Designing an antibody Fv against a Cupriavidus helix-turn-helix protein

How does an antibody hold a surface that mixes charge with grease? This site on a helix-turn-helix motif protein from Cupriavidus sets a cluster of glutamates beside nonpolar side chains, arginines and exposed backbone. A binder has to cover the nonpolar parts while compensating the polar groups for the water they lose.

The target sequence: MVKWTNHLIKKRMVALAGVRRDMKLETAFGEAVKIKRRAAGMTQEEFAEVLEMNQQAISRLERGVVSPSLTMVARVAVALRTRPSTLLRLAERIQVYAGGAGPSSAPVSTGNP

The starting Fv: VH: EVQLQQSGAELVKAGASVKLSCPASGLTFADRYMHWVKQRPEQGLEWIGRILPKSGDTKFDPKFQGKATITADTSSNTAYLQLSSLTSEDTAVYYCARRGFLGFAYWGQGTTLTVSS VL: DIQMTQSSSSFSVSLGDRVTITCKATEDILVHLAWYQQKPGSAPRLLISGASSLQTGVPSRFSGSGSGKDYTLSITSLQTEDVATYYCQQLFKNPYTFGGGTKLEIK

Modelled complex:
Amino acid sequence: MVKWTNHLIKKRMVALAGVRRDMKLETAFGEAVKIKRRAAGMTQEEFAEVLEMNQQAISRLERGVVSPSLTMVARVAVALRTRPSTLLRLAERIQVYAGGAGPSSAPVSTGNP
Amino acid sequence: EVQLQQSGAELVKAGASVKLSCPASGLTFADRYMHWVKQRPEQGLEWIGRILPKSGDTKFDPKFQGKATITADTSSNTAYLQLSSLTSEDTAVYYCARRGFLGFAYWGQGTTLTVSS
Amino acid sequence: DIQMTQSSSSFSVSLGDRVTITCKATEDILVHLAWYQQKPGSAPRLLISGASSLQTGVPSRFSGSGSGKDYTLSITSLQTEDVATYYCQQLFKNPYTFGGGTKLEIK
Repeated sequence: MVKWTNHLIKKRMVALAGVRRDMKLETAFGEAVKIKRRAAGMTQEEFAEVLEMNQQAISRLERGVVSPSLTMVARVAVALRTRPSTLLRLAERIQVYAGGAGPSSAPVSTGNP
Repeated sequence: EVQLQQSGAELVKAGASVKLSCPASGLTFADRYMHWVKQRPEQGLEWIGRILPKSGDTKFDPKFQGKATITADTSSNTAYLQLSSLTSEDTAVYYCARRGFLGFAYWGQGTTLTVSS
Repeated sequence: DIQMTQSSSSFSVSLGDRVTITCKATEDILVHLAWYQQKPGSAPRLLISGASSLQTGVPSRFSGSGSGKDYTLSITSLQTEDVATYYCQQLFKNPYTFGGGTKLEIK
């Protein structure tokens, strides 16, 4: 479980390296949610059904085109068996890495899209 | 107040088909999934499938593929379960249910189906 | 598909007992689990959602816990009205399968 999550994080962070120098928190949060959902083995459709949302709403959330309420952040965290703080911490890590803060100091595995 | 008022008991001959109804009130019908659950006498609960009424999109437990058809009518806020080629194994109580967050919060009273020879 | 197994089909219990009912999934369901109470002639009643969230109107002697594949429902100080059959259900992925049920019987 933990190994799978860490592997997916590393692969996604490599794909994001230097792509978005000024990534907004909403975009980084959406990426964090996407990583955790995929690690849990859920499709967007399955995740939408759990949250009683439509799939397009999940897609918009994951792309960062909406700013979720605190209530939505909490429900997403429960559905992913994690804490809101954990999701936000991952989002902040994604923002730092996407800004290119340390390309050679990022000991992440080679990843794919 | 959410209410799921299922149709009354049915007695049907083996080999026939039956269509059970679940009129719903007090809820947003078209945009929320409706689920069907089977319970044979002195047996456990079995999830059959569910429908999104707005689109007609359905999913089923593989055990009910070809046996069950789920439909909905948004003009009457009613979901339906049709069972074909009835056998004694289909004798059961059938529930419709509505999901809340991580649990089925609302249940119909159940419809008893008896399949006779 | 995810299968749900409840360890016992029945328990003989006495009033005031602490009762623990277990439910095991064939794969991690990430606390996407519900517990239901069912009395003869009635529809199931949702007791606990998300493995541990007690529903409004359910007595505080009921509690749920667990994670991963393993979940429990506990009843402290069993009352007469708690005599029923209890089911778990996973709500993680279709098909949303139920456990086989555990019936409580007064000895």

Numbering runs sequentially along each chain and follows no antibody scheme. Binder residues carry VH or VL, and unprefixed residues belong to the target. At the start, VH R32, VH R50 and VH K59 form salt bridges with E52, E49 and E45 respectively, VH F101 lies against R75 and V78, and the VL loops reach from A40 to R81.

All structures and binding effects here are computed estimates that only experiments could confirm. Each variant is made from, and compared with, the best design so far, called the working design.

1. Tighter or looser binding after VL F92Y? Neither, really, in the prediction. This CDR-L3 ring rests on M42 either way, and the added hydroxyl forms a hydrogen bond to the backbone of A40. That bond may only repay the cost of taking the hydroxyl out of water. The starting Fv remains the working design.

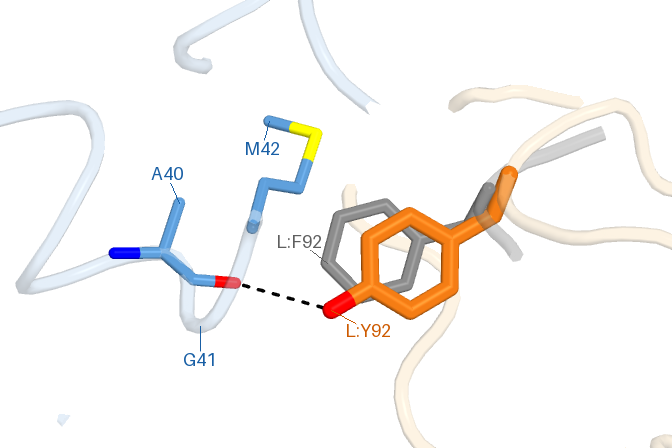
VL F92Y, with the old side chain gray, the new one orange, and target residues A40, G41 and M42 blue. Throughout, dashed lines are the polar contacts of just the one model drawn; the description keeps to bonds found in a majority of the models.

2. How would affinity compare in a version carrying VH L52Y, VH F101M and VL F92Y? It is predicted to be higher, and this becomes the working design. VH Y52 grazes E52, where leucine has no steady contact. The flexible VH M101 takes over the ring's place on R75 and V78, and VL Y92 again bonds to the A40 backbone. Elsewhere, VH Y33 gains hydrogen bonds with E49 and E52, while VL H32 loses packing on V50 and A79. Since VL F92Y alone is neutral, the VH mutations probably matter, though their shares are unknown.

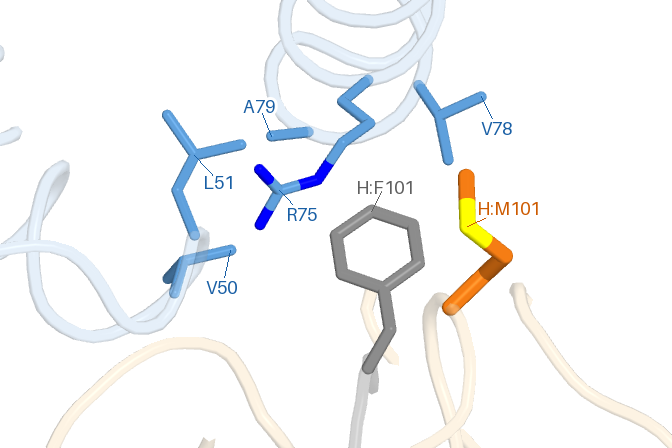
VH F101M among V50, L51, R75, V78 and A79.

3. Is VL Y92D with VL N94W deleterious to binding? Yes, severely so by prediction, and both are dropped. The old CDR-L3 residues cover M42 and bond to E49 and the A40 backbone, but the variant has no reliable modelled pose. A carboxylate near an acidic patch and a bulky ring replacing a small amide are both plausible causes.

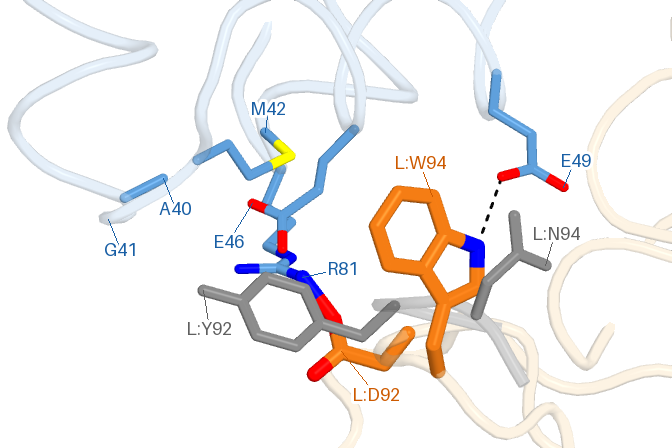
VL Y92D and VL N94W, with A40, M42, E46 and E49.

4. What do VL L30W and VL V31A do to binding? They enhance it in the model, and both join the working design. In CDR-L1, tryptophan spreads over A39 and A40, where leucine reaches only A40, while alanine keeps just a trace of valine's contact with R81. VL H32 also regains V50. A broad ring plausibly suits the low surface that alanines offer, although neither mutation is tested alone.

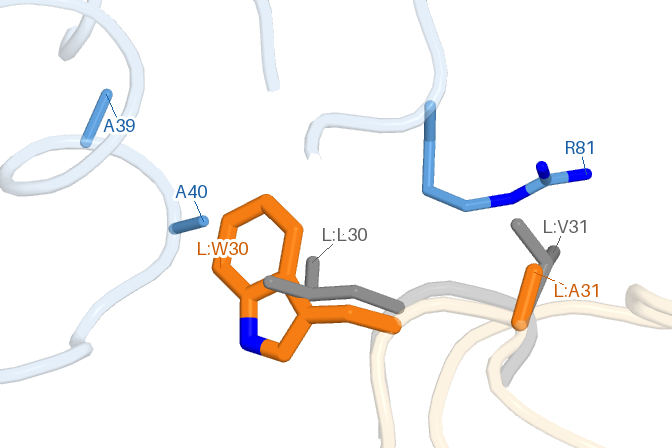
VL L30W and VL V31A beside A39, A40 and R81.

5. Is the variant with VH L102Y and VL G50L a stronger binder? No, it is predicted to be much weaker and is set aside. VH L102 touches V78 and R81, whereas tyrosine keeps only V78. In CDR-L2, the new leucine also meets V78, but the glycine's backbone hydrogen bond to R81 disappears. VL H32 loses its packing on V50 and R81 too, suggesting that the added bulk disturbs the fit around this arginine.

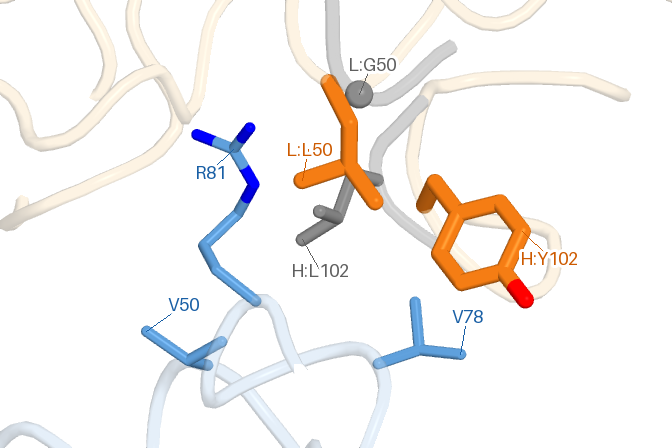
VH L102Y and VL G50L near V50, V78 and R81.

6. Does VH D31S tighten or loosen binding? Neither, by computation, so the working design stands. Aspartate and serine alike only brush E52 from CDR-H1. Removing a negative charge near a glutamate can help, but this position seems too peripheral for it to count.

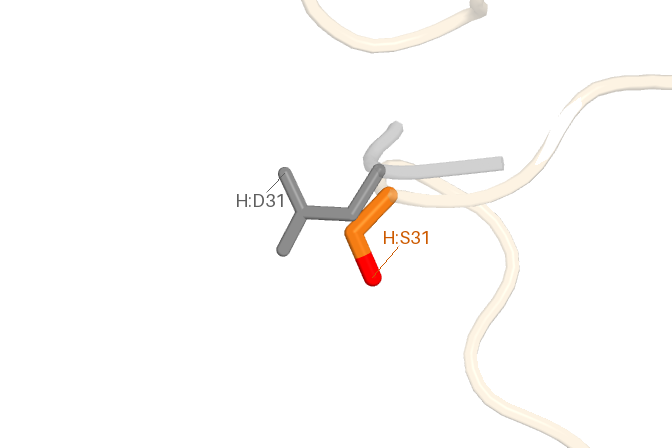
VH D31S, with no target residue close enough to be drawn.

7. Imagine a version that differs only by VH M101F, VL H32F and VL Y92F: how would its affinity compare? It is predicted to be far lower, and none is kept. VH F101 still meets R75 and V78. VL F32 adds packing on M42 and A79 but lacks histidine's hydrogen bond to the A79 backbone, and VL F92 gives up the bond to A40. VH Y33 and VH H35 also lose bonds to E52. Extra nonpolar contact apparently cannot make up for these polar losses.

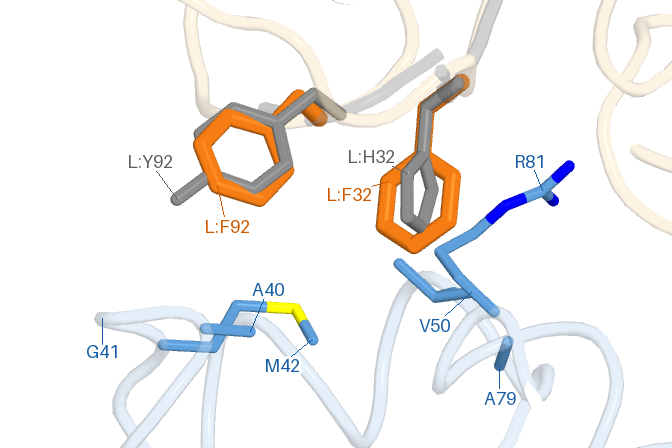
VL H32F and VL Y92F, with A40, M42, V50, A79 and R81.

8. Is VH R99G deleterious? No, it is predicted to be advantageous and enters the working design. The CDR-H3 arginine leans on V50 and E52 without forming a salt bridge, and glycine hardly reaches E52. The neighbours gain, however: the VH G100 backbone bonds to E52, VH Y33 bonds to the M53 backbone, and VH Y52 settles against M53. Removing a long side chain probably lets the surrounding loops fit more closely.

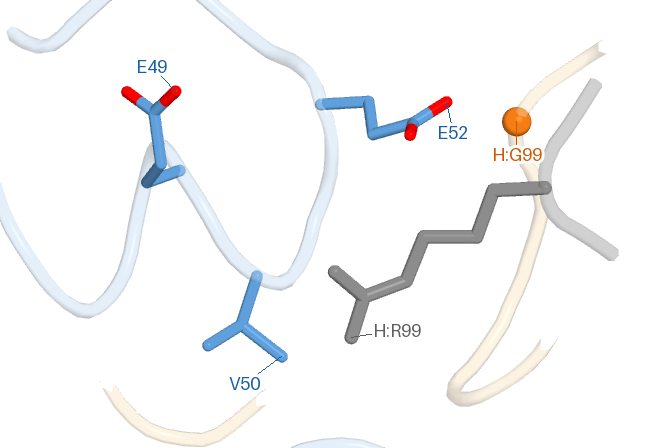
VH R99G beside E49, V50 and E52.

9. What happens to binding with VH G100H and VH L102F? It is greatly impaired in the model, and the pair is discarded. Histidine loses the glycine's backbone bond to E52 and finds no lasting contact, although phenylalanine adds V50 and A79 to the leucine's V78 and R81. CDR-H3 may need glycine's backbone freedom, or it may lack room for the larger rings.

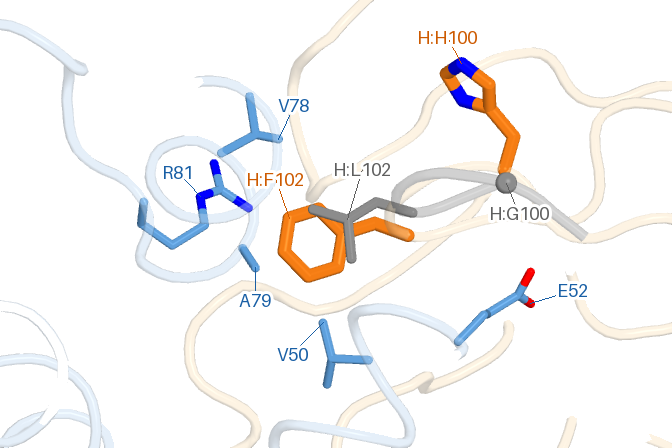
VH G100H and VH L102F, with V50, E52, V78, A79 and R81.

10. Do VH M101F and VL W30L make a stronger binder? No, a weaker one by prediction, so neither reversion is kept. Phenylalanine touches the same residues as methionine, now L51, R75, V78 and A79, while leucine keeps A40 and trades A39 for R81. VH L102 comes away from V78 and R81, and VH Y52 from M53. The methionine and tryptophan, taken together, seem to help other residues seat properly.

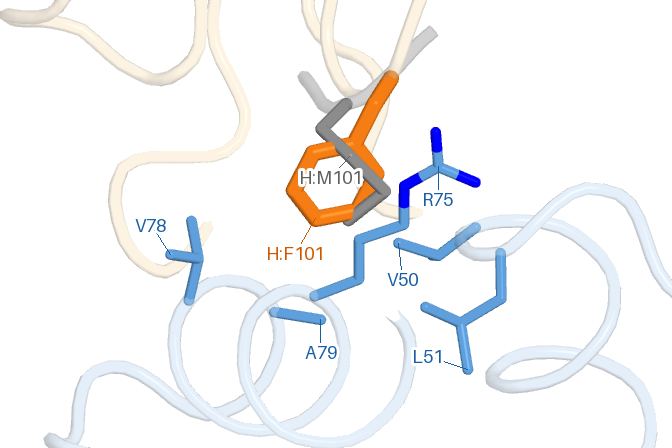
VH F101 replacing VH M101 among V50, L51, R75, V78 and A79.

11. Tighter or looser after VH Y33I and VH G99N? Predicted binding is about the same, and the working design stays. Isoleucine retains the contacts with E52 but loses tyrosine's bonds to E49 and M53. Asparagine bonds to E52 as VH G100 lets go of it, and VH Y52 picks up the M53 backbone. The exchanges appear to cancel.

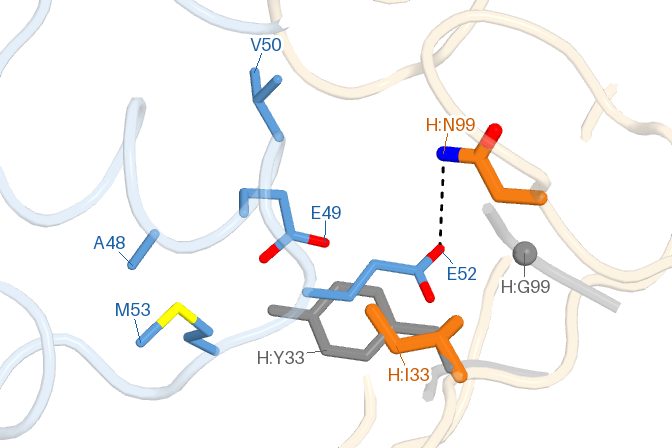
VH Y33I and VH G99N near E49, V50, E52 and M53.

12. If only VL N94H is changed, how does affinity compare? It is expected to be comparable, and the mutation is not adopted. Histidine lies against E49 and hydrogen bonds to it just as asparagine does, so either seems able to do the job. Some VH contacts lapse, including VH Y52 with M53 and VH G100 with E52, at no evident cost.

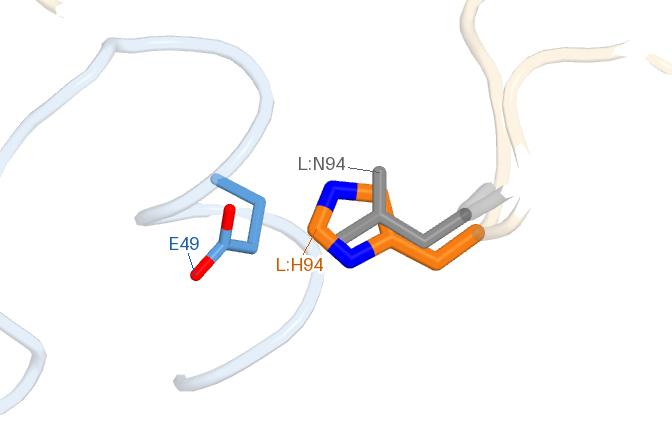
VL N94H next to E49.

13. Are VH G99A and VL L91F harmful to binding? No, the pair is computed to be neutral, and the working design is unchanged. Alanine only skims E52 and phenylalanine only skims V50, like the residues they replace. VH contacts with M53 and the VH G100 bond to E52 are lost, and the contacts do not explain why this costs so little.

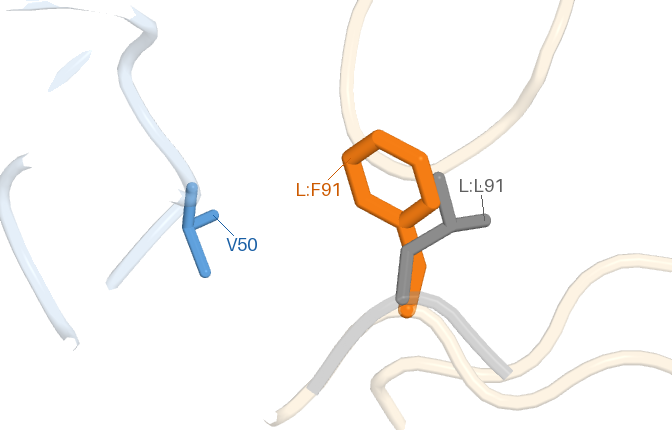
VL L91F next to V50.

14. What does VL H32F do on its own? It sharply impairs predicted binding and is rejected. Histidine sits against V50 and R81 while bonding to the A79 backbone, and with phenylalanine no dependable pose emerges. This ring cannot form that hydrogen bond, which is the likely reason and may also account for much of the loss in variant 7.

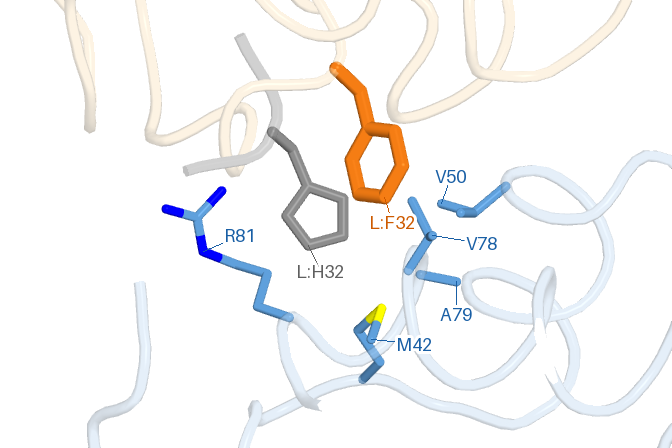
VL H32F among M42, V50, V78, A79 and R81.

15. Is a variant with VH Y52L, VH F104L and VL W30L a stronger binder? No, it is modelled as far weaker and goes no further. The leucines at VH 52 and VL 30 make only glancing contacts, where the aromatics cover M53, A39 and A40. VH L102 also leaves V78 and R81 for V50. Neither residue at VH 104 has a steady target contact, so any effect there is presumably through loop support.

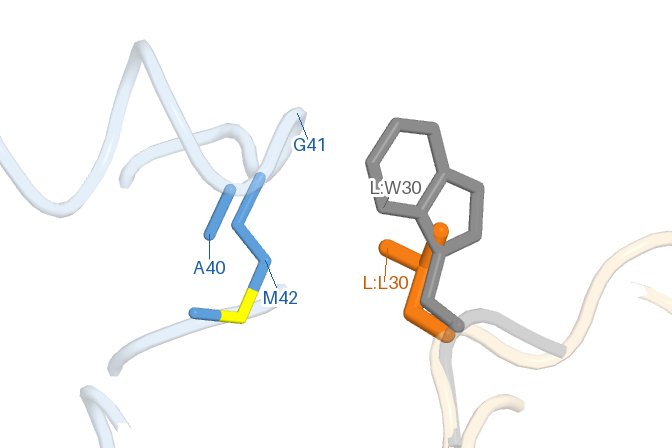
VL W30L near A40, G41 and M42, with the old binder laid onto the new pose.

16. Is binding tighter or looser with VH M101E and VL L91W? Neither, according to the prediction, so both are left behind. Glutamate keeps only V78 from methionine's patch and makes no salt bridge with R75. Tryptophan presses on V50, which leucine scarcely reaches, and bonds to its backbone, while VH R32 pairs with E52. These gains may mask a loss at VH 101.

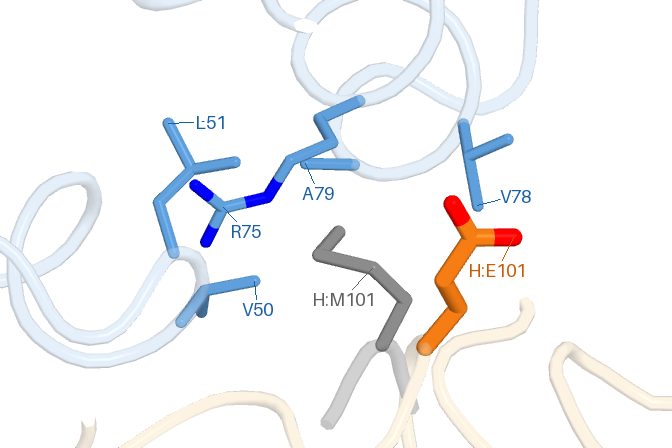
VH M101E among V50, L51, R75, V78 and A79.

17. Suppose the binder carries VL H32D, VL G50W and VL Y96V: where would its affinity lie? Far below that of the working design, by prediction, and none is retained. The old residues supply hydrogen bonds to A79 and R81 and a faint contact with E49 and V50. The variant cannot be placed with confidence, so its contacts are unknown, but losing the histidine and crowding R81 would echo variants 14 and 5.

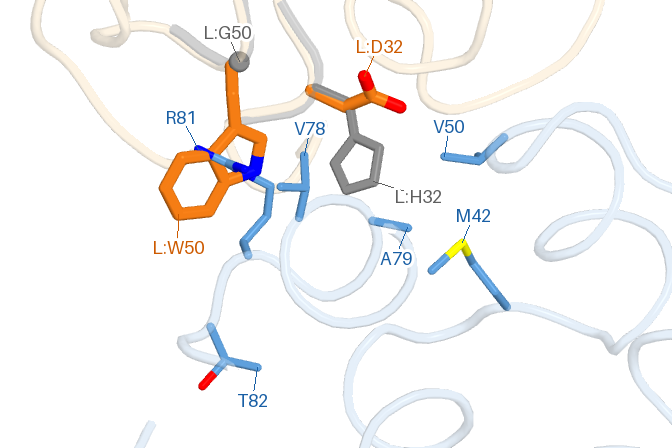
VL H32D and VL G50W near V50, V78, A79 and R81, with the variant laid onto the earlier design's pose.

18. Is VL K93G deleterious? Yes, strongly so in the model, and the lysine stays. It lies along E46, forms a salt bridge with it and bonds to the G41 backbone, whereas the glycine variant yields no trustworthy pose. Losing that side chain probably removes an anchor and may also make CDR-L3 too flexible.

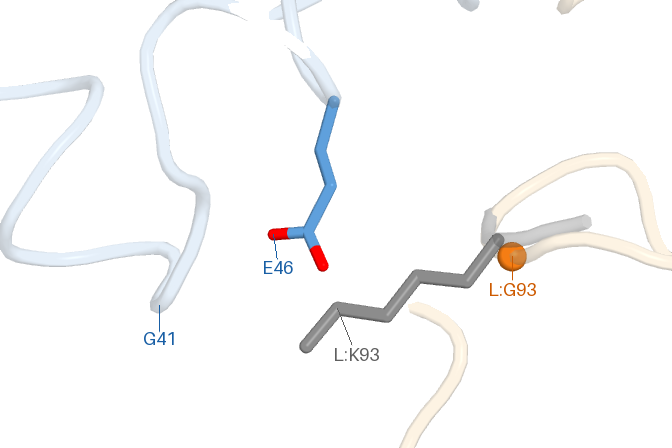
VL K93G near G41 and E46, with the variant laid onto the earlier design's pose.

Which design comes out best? Variant 8 does, with predicted binding far better than at the start. It carries VH L52Y, VH R99G, VH F101M, VL L30W, VL V31A and VL F92Y.

Its sequence: VH: EVQLQQSGAELVKAGASVKLSCPASGLTFADRYMHWVKQRPEQGLEWIGRIYPKSGDTKFDPKFQGKATITADTSSNTAYLQLSSLTSEDTAVYYCARGGMLGFAYWGQGTTLTVSS VL: DIQMTQSSSSFSVSLGDRVTITCKATEDIWAHLAWYQQKPGSAPRLLISGASSLQTGVPSRFSGSGSGKDYTLSITSLQTEDVATYYCQQLYKNPYTFGGGTKLEIK

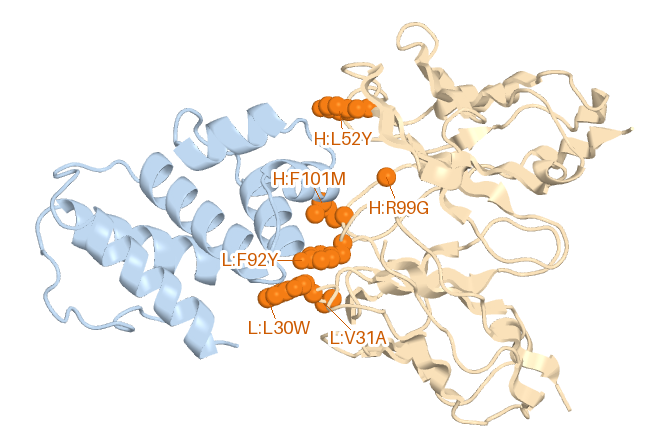
The final complex, with the target pale blue, the binder pale orange and the side chains that differ from the start as orange spheres.

What does this target want from a binder? The predictions favor well-placed polar anchors, most clearly histidine at VL 32 for the A79 backbone and lysine at VL 93 for E46 and G41, each supported by a single mutation. VH R50 and VH K59 pair with E49 and E45 in the model, though neither is varied. At VL 94, either asparagine or histidine serves E49.

Around these anchors, the predictions favor tryptophan at VL 30 over A39 and A40, tyrosine at VH 52 by M53, and methionine at VH 101 on the patch around V78, although this evidence comes from combined mutations. They also favor a small residue at VH 99: glycine improves on arginine, and alanine and asparagine are tolerated in the combinations tried.

The predictions argue against phenylalanine at VL 32 and glycine at VL 93. Less certainly, because the mutations come in groups, they discourage added bulk at VL 50, VH 100 and VH 102, and aspartate at VL 92 together with tryptophan at VL 94. Overall, they favor extra packing where it leaves the polar anchors in place.